User: What chemical problem does this site on an adenylate kinase from unclassified Elusimicrobiota pose for a 63-residue minibinder?

Model: The surface mixes hydrophobic side chains, exposed backbone and charged groups, many of them arginines. A binder has to cover the greasy parts while leaving polar groups with partners or access to water. Every structure and binding effect here is computed rather than measured.

User: The target sequence is: MRLVLLGPPGSGKGTQSVRLAGTLAIAHISTGDILRAAVREGTELGRKAESFIRQGGLVPDEVIVGMVEERIARADCSRGFIFDGFPRTIPQAEMLESRLGAGPRAGNGGAIDRVLYMDLDEESCVRRLAGRWTCPADGRTYNQFSQPPKAAGKCDRCGGALVQREDDRVGTVKNRLKVYLEQTRPLIGFYEKAGRLNRVDASRTPDQVFAELLNAVRQGAKA

The starting binder is: MTRKEIKAEVHRLQLEAYIAYEEQKPSDMAEVRRRLAANPEVYALFRRIAGEKTYNKIMGRFQ

Predicted starting complex, target first:
């Protein structure tokens, strides 16, 4: 079972991908985990990626995809995997398809069995991220639209003033979403054209979203 | 900080900045910026190694 989870910032993608991986007993794979492990283990591709990073450069897509290939060949991926945050670009998606689509597990569906898109509109993304406030004393989070504090601007537990992180300000959130949409919209089109995309309404509760994600995976597995 | 310690911290931050950039994680990028701002010698070396174009591409993302 080879899955990709897509979703804008504020959709709950990270939480859902980990939960789905646990329930399906498949590996959860992120580019960060791959890079950190490759550096720690000192593999040939890991040393190559580290060299690009230490020179202040970008890691070429072929190196990233090569490390992904090595990661999914490990025994803990024998039941499958879910990619979180990868592929990020069309070149990465094309290379992934080319390398895994020609392998022994390619099947009729190509390299990836299902791409799950957590669909959330821009206004909801902005509300979730820009509405988030945190108590610096105890770390409790609130959302002024969905989970407000009892007293405006005050932590329910300690009474302390809530703060908004700089990266949660509306201007920063809108830029984060713009960057995401510029890169992700073509990926949605790429996988939709390939017939591998399932859209899931991410405006629902986390449990409802999870149930829909799981159903999409199980319906695809029966096909 | 010794020169060796500065270089080691620069390398750690380069990895974390690249990962934050690649995974599109603005909170992680903000933490890298905070650590750079706290350490002028580390920041200077980090920026010199990256060069202006790549620094702006990686560190300017999600700003």
């Amino acid at each position: 079972m080879r899955l990709v989870l897509l979703g804008p910032p504020g959709s709950g993608k990270g939480t859902q991908s980990v939960r789905l991986a646990g329930t399906l007993a498949i590996a959860h794979i992120s580019t960060g985990d791959i890079l950190r492990a490759a550096v720690r283990e000192g593999t040939e591709l890991g040393r190559k990626a580290e060299s690009f990073i230490r020179q202040g450069g970008l890691v070429p897509d072929e190196v990233i995809v090569g490390m992904v290939e090595e990661r999914i060949a490990r025994a803990d991926c024998s039941r499958g995997f879910i990619f979180d945050g990868f592929p990020r670009t069309i070149p990465q998606a094309e290379m992934l398809e080319s390398r895994l689509g020609a392998g022994p597990r390619a099947g009729n569906g190509g390299a990836i069995d299902r791409v799950l898109y957590m669909d959330l509109d821009e206004e909801s993304c902005v509300r979730r991220l820009a509405g988030r406030w945190t108590c610096p004393a105890d770390g409790r989070t609130y959302n002024q639209f969905s989970q407000p504090p009892k007293a405006a601007g005050k932590c329910d537990r300690c009474g302390g003033a809530l703060v908004q992180r700089e990266d949660d300000r509306v201007g920063t959130v809108k830029n984060r979403l713009k960057v995401y949409l510029e890169q992700t919209r073509p990926l949605i089109g790429f996988y939709e054209k390939a017939g591998r995309l399932n859209r899931v309404d991410a405006s629902r509760t986390p449990d409802q979203v999870f149930a829909e994600l799981l159903n999409a995976v199980r319906q695809g597995a029966k096909a | 900080m010794t020169r060796k310690e500065i270089k080691a911290e620069v390398h750690r931050l380069q990895l974390e900045a690249y990962i934050a950039y690649e995974e599109q994680k603005p909170s992680d990028m903000a933490e890298v910026r905070r650590r750079l701002a706290a350490n002028p010698e580390v920041y200077a070396l980090f920026r010199r190694i990256a060069g202006e174009k790549t620094y702006n591409k990686i560190m300017g993302r999600f700003q």

The first candidate is L15R/E23T/F62M. Binder L15 grazes target L35, V39 and I53; E23 hydrogen-bonds to target S30 and the T31 and G32 backbone; F62 rests on target R176 and V179. Is it predicted to bind more strongly?

Model: No, it appears comparable, so the parent sequence stays. R15 forms a salt bridge with target E50 but sits near the like-charged R54, T23 lies against T31, and M62 finds no steady partner. Gains and losses may cancel.

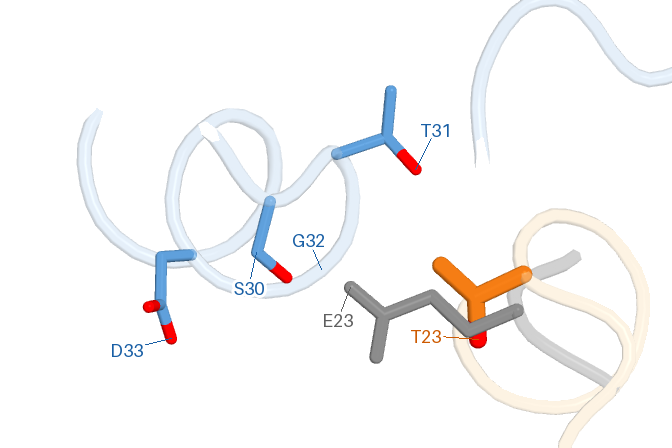
E23T beside target S30, T31, G32 and D33, with the old side chain gray, the new one orange and target residues blue. Only one of the repeated predictions is pictured each time, with dashes for its possible hydrogen bonds; the text goes by what most predictions agree on, which may be fewer bonds.

User: Binder Y21 leans on target L58. Is Y21M expected to increase affinity?

Model: No change is expected. M21 makes no lasting contact and the pose shifts, suggesting that the ring is dispensable.

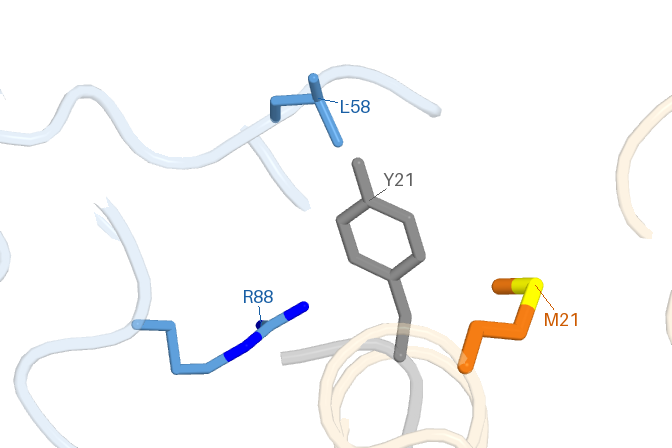
Y21M with target L58 and R88.

User: Binder S27 hydrogen-bonds to target R165, I49 touches Q55, and A50 brushes G56. How would S27E/I49Y/A50S fare?

Model: Likely on par with the parent sequence. E27 only skims target L129 and R132, while Y49 and S50 graze the region around Q55. These positions seem peripheral.

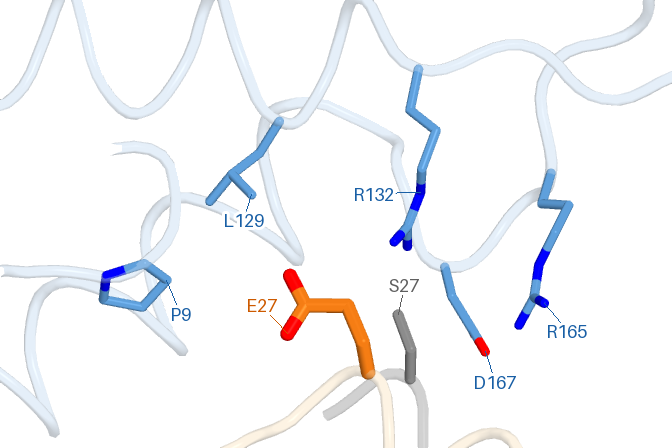
S27E with target P9, L129, R132, R165 and D167.

User: Binder R61 contacts target V179, hydrogen-bonds to Q183 and lies near R88. Is R61Q predicted to bind more strongly?

Model: Yes, it appears to, and it becomes the parent sequence. Q61 keeps the V179 contact without the hydrogen bond. Removing a positive charge beside target R88 probably outweighs that loss.

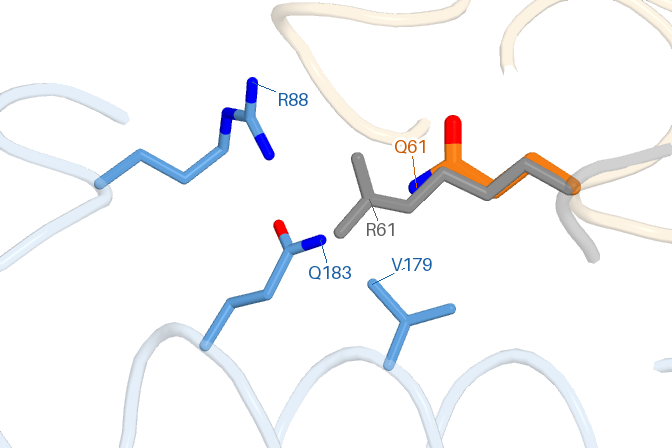
R61Q with target R88, V179 and Q183.

User: Binder E22 holds target R88 through a salt bridge and a backbone hydrogen bond. Should E22D raise affinity?

Model: No, a decrease is expected. D22 keeps those interactions, but binder Q14, E23 and Q24 lose contacts. Perhaps the shorter acid reaches R88 only by displacing its neighbors.

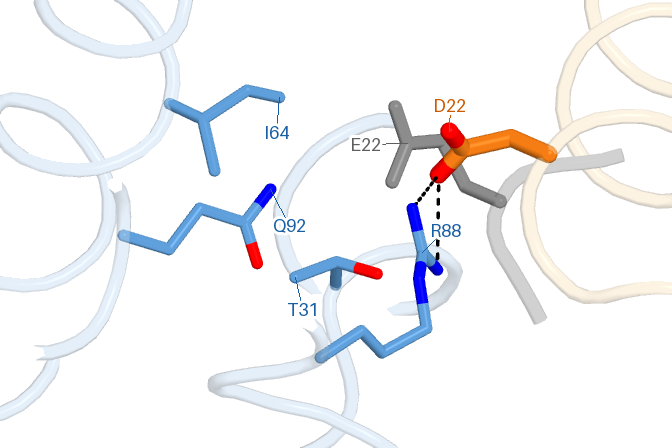
E22D with target T31, I64, R88 and Q92.

User: Binder I19 sits against target G32, L35 and R36. How would I19V compare?

Model: Likely level with the parent sequence, which stays. Valine still covers G32 and L35, so the reach to R36 seems to add little.

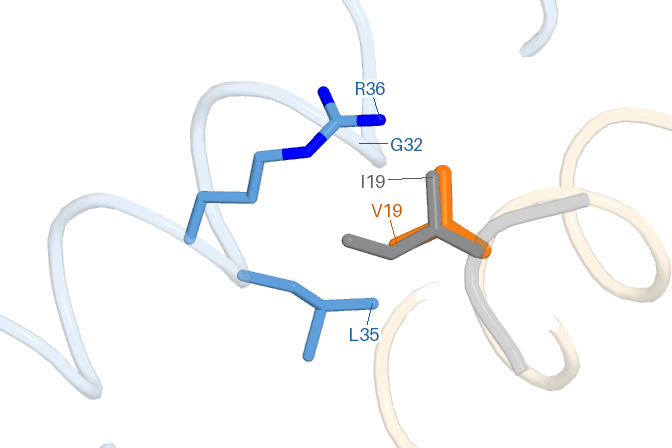
I19V with target G32, L35 and R36.

User: Binder L15 now rests on target V39. Does the prediction favor L15I?

Model: No, it appears to bind more weakly. I15 touches target I53 instead. Branching nearer the backbone may suit this hydrophobic patch less well.

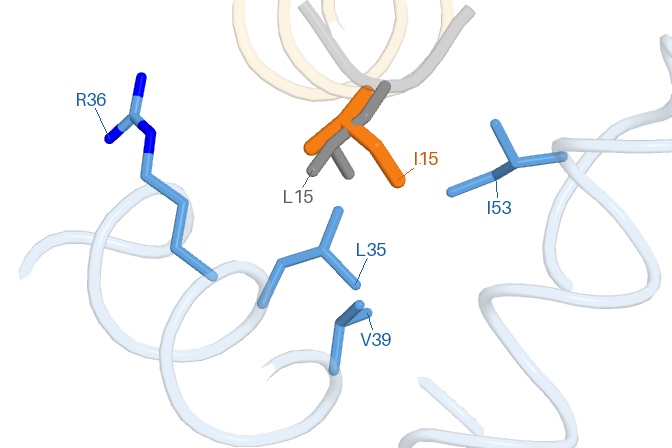
L15I with target L35, R36, V39 and I53.

User: Binder Q14 lies against target I53 and R54 and hydrogen-bonds to their backbone. Is Q14M expected to increase affinity?

Model: No, a drop is expected. Methionine preserves the packing but lacks the amide, which suggests that the hydrogen bonding matters.

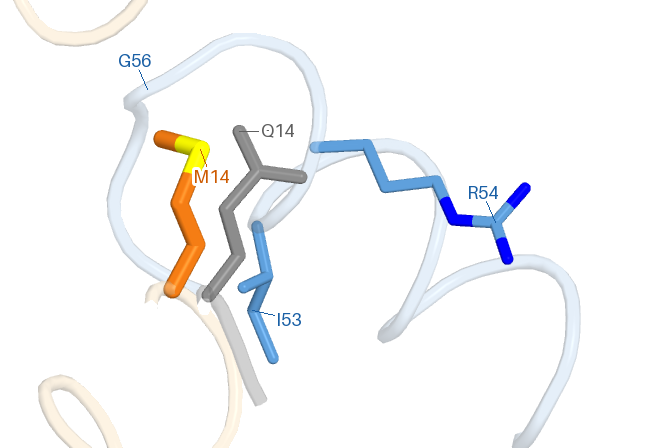
Q14M with target I53, R54 and G56.

User: Q14W/I19Y/K57L replaces that same glutamine, the isoleucine on target G32, L35 and R36, and a lysine on target L58. How would it fare?

Model: Likely far worse than the parent sequence. W14 hardly reaches I53, Y19 contacts L35 and R36, and L57 stays on L58. Losing the glutamine's hydrogen bonds plausibly contributes, though the mutations cannot be separated.

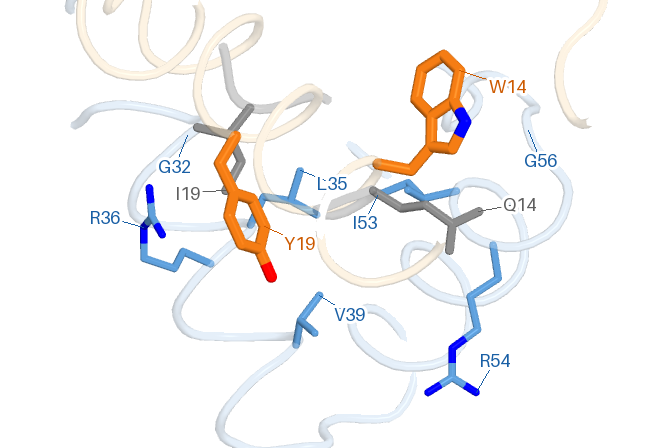
I19Y and Q14W with target G32, L35, R36, V39, I53, R54 and G56.

User: Binder H11 touches target R54, and K57 touches L58. Y18 nestles among target L35, I53, L58 and V59, hydrogen-bonding to the V59 backbone. Is H11N/Y18W/K57E predicted to bind more strongly?

Model: No, it appears weaker. W18 extends to target I64 but gives up the hydrogen bond, while N11 and E57 only brush their partners. Any of these losses could be responsible.

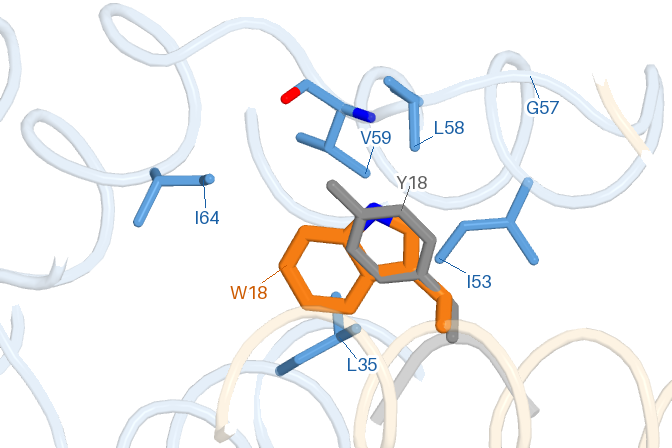
Y18W with target L35, I53, G57, L58, V59 and I64.

User: Back at the glutamine bonded to the target's I53 and R54 backbone, is Q14H expected to increase affinity?

Model: No, a decrease is expected. H14 lies against I53 and G56 without those bonds. Although polar, the ring probably cannot place a donor where the flexible amide does.

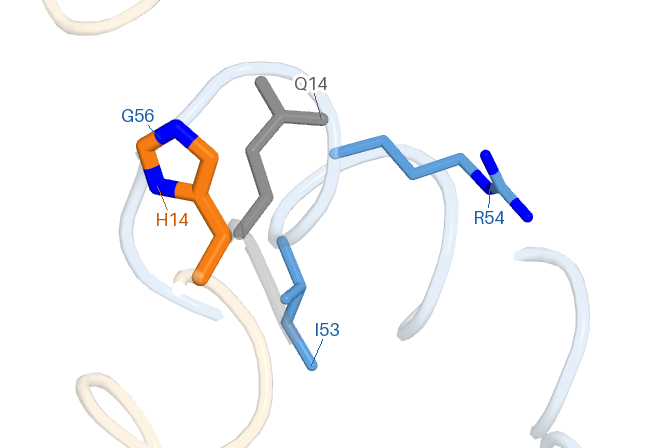
Q14H with target I53, R54 and G56.

User: Binder L15 touches target V39, I19 touches G32, L35 and R36, and E22 pairs with R88. How would L15F/I19V/E22L fare?

Model: Likely better, and it becomes the parent sequence. F15 spreads across target L35, R36, V39 and I53, V19 makes only light contact, and L22 keeps the backbone bond to R88 without the salt bridge. Broader hydrophobic coverage is a plausible reason. I19V alone looked neutral, pointing toward F15 or L22, but neither is isolated.

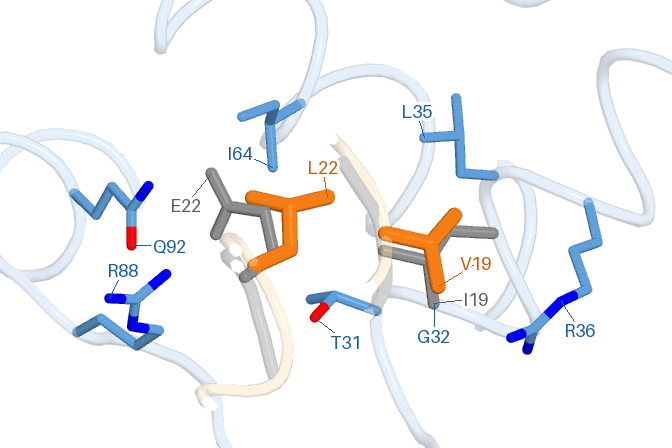
E22L and I19V with target T31, G32, L35, R36, I64, R88 and Q92.

User: Binder Q14 still bonds to the backbone of target I53 and R54. Is Q14A predicted to bind more strongly?

Model: No, it appears far weaker. Alanine scarcely touches I53. It sacrifices packing as well as hydrogen bonding, which may explain the size of the drop.

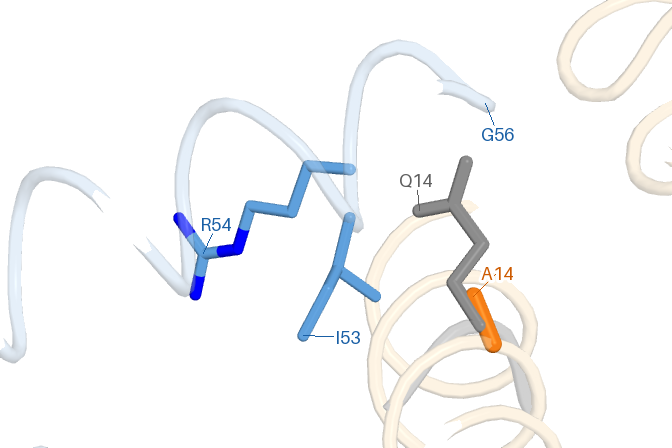
Q14A with target I53, R54 and G56.

User: Binder E23 hydrogen-bonds to target S30 and the G32 backbone and forms a salt bridge with R36, close to the acidic D33. Should E23Q raise affinity?

Model: No change is expected, so E23 stays. Q23 hydrogen-bonds to S30 and D33. Relief of the repulsion may offset the lost salt bridge.

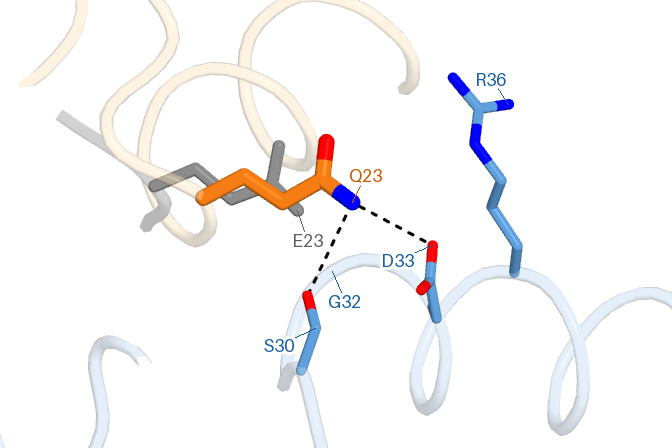
E23Q with target S30, G32, D33 and R36.

User: Binder T54 rests on target G57 and L58. How would T54N compare?

Model: Likely better than the parent sequence, so it is carried forward. N54 hydrogen-bonds to the target's G56 backbone, and binder Y21 and F62 regain contact with L58 and R176, respectively, although Q14 loses its bond to I53. The amide seems well suited to this exposed loop.

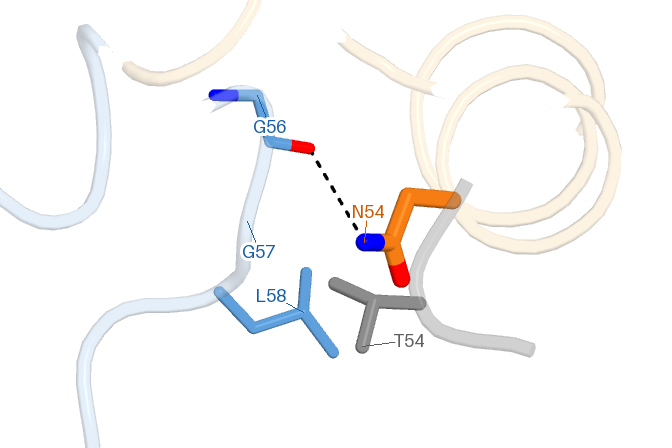
T54N with target G56, G57 and L58.

User: Binder L22 now contacts target I64, P26 lies on R176, and A50 grazes G56. Is L22E/P26G/A50M predicted to bind more strongly?

Model: No, it appears far weaker. The complex cannot be placed reliably, so contacts offer no explanation. Glycine might loosen the binder's second helix, but that is conjecture, and glutamate at 22 was compatible with earlier designs.

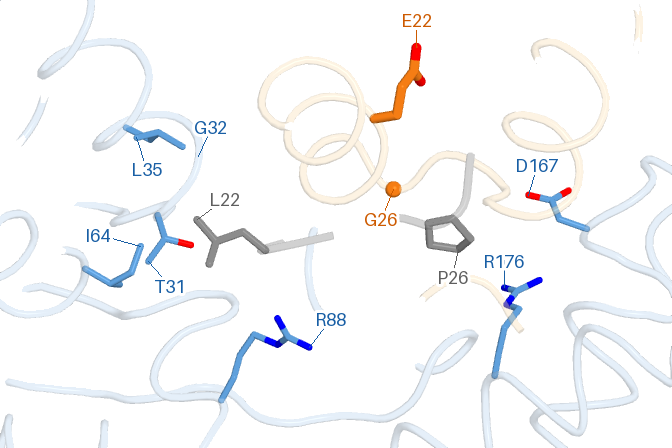
L22E and P26G laid onto the earlier design's pose, with target T31, G32, L35, I64, R88, D167 and R176.

User: Which design comes out best overall?

Model: The one carrying L15F/I19V/E22L/T54N/R61Q, which has a confidently modelled interface and is predicted to bind far better than the start.

Its sequence is: MTRKEIKAEVHRLQFEAYVAYLEQKPSDMAEVRRRLAANPEVYALFRRIAGEKNYNKIMGQFQ

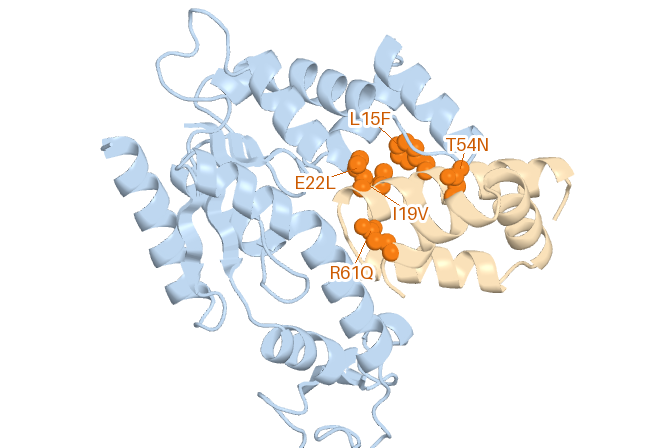
The whole final complex, with the target pale blue, the binder pale orange and side chains that differ from the start as orange spheres.

User: What does this target want from a binder?

Model: The predictions favor hydrophobic coverage alongside hydrogen bonds to exposed target backbone. Binder Q14 supplies an amide for target R54, and N54 supplies one for target G56. Y18 combines packing on I53, L58 and V59 with a bond to the V59 backbone. F15 over the target's L35, V39 and I53 patch and L22 on I64 belong to a favored combination, and position 61 prefers neutral glutamine to arginine near target R88.

Binder positions 19, 21 and 23 tolerate some change. The predictions argue against replacing Q14, against isoleucine at 15 or aspartate at 22, and, less certainly because other mutations came with them, against disturbing Y18 or P26.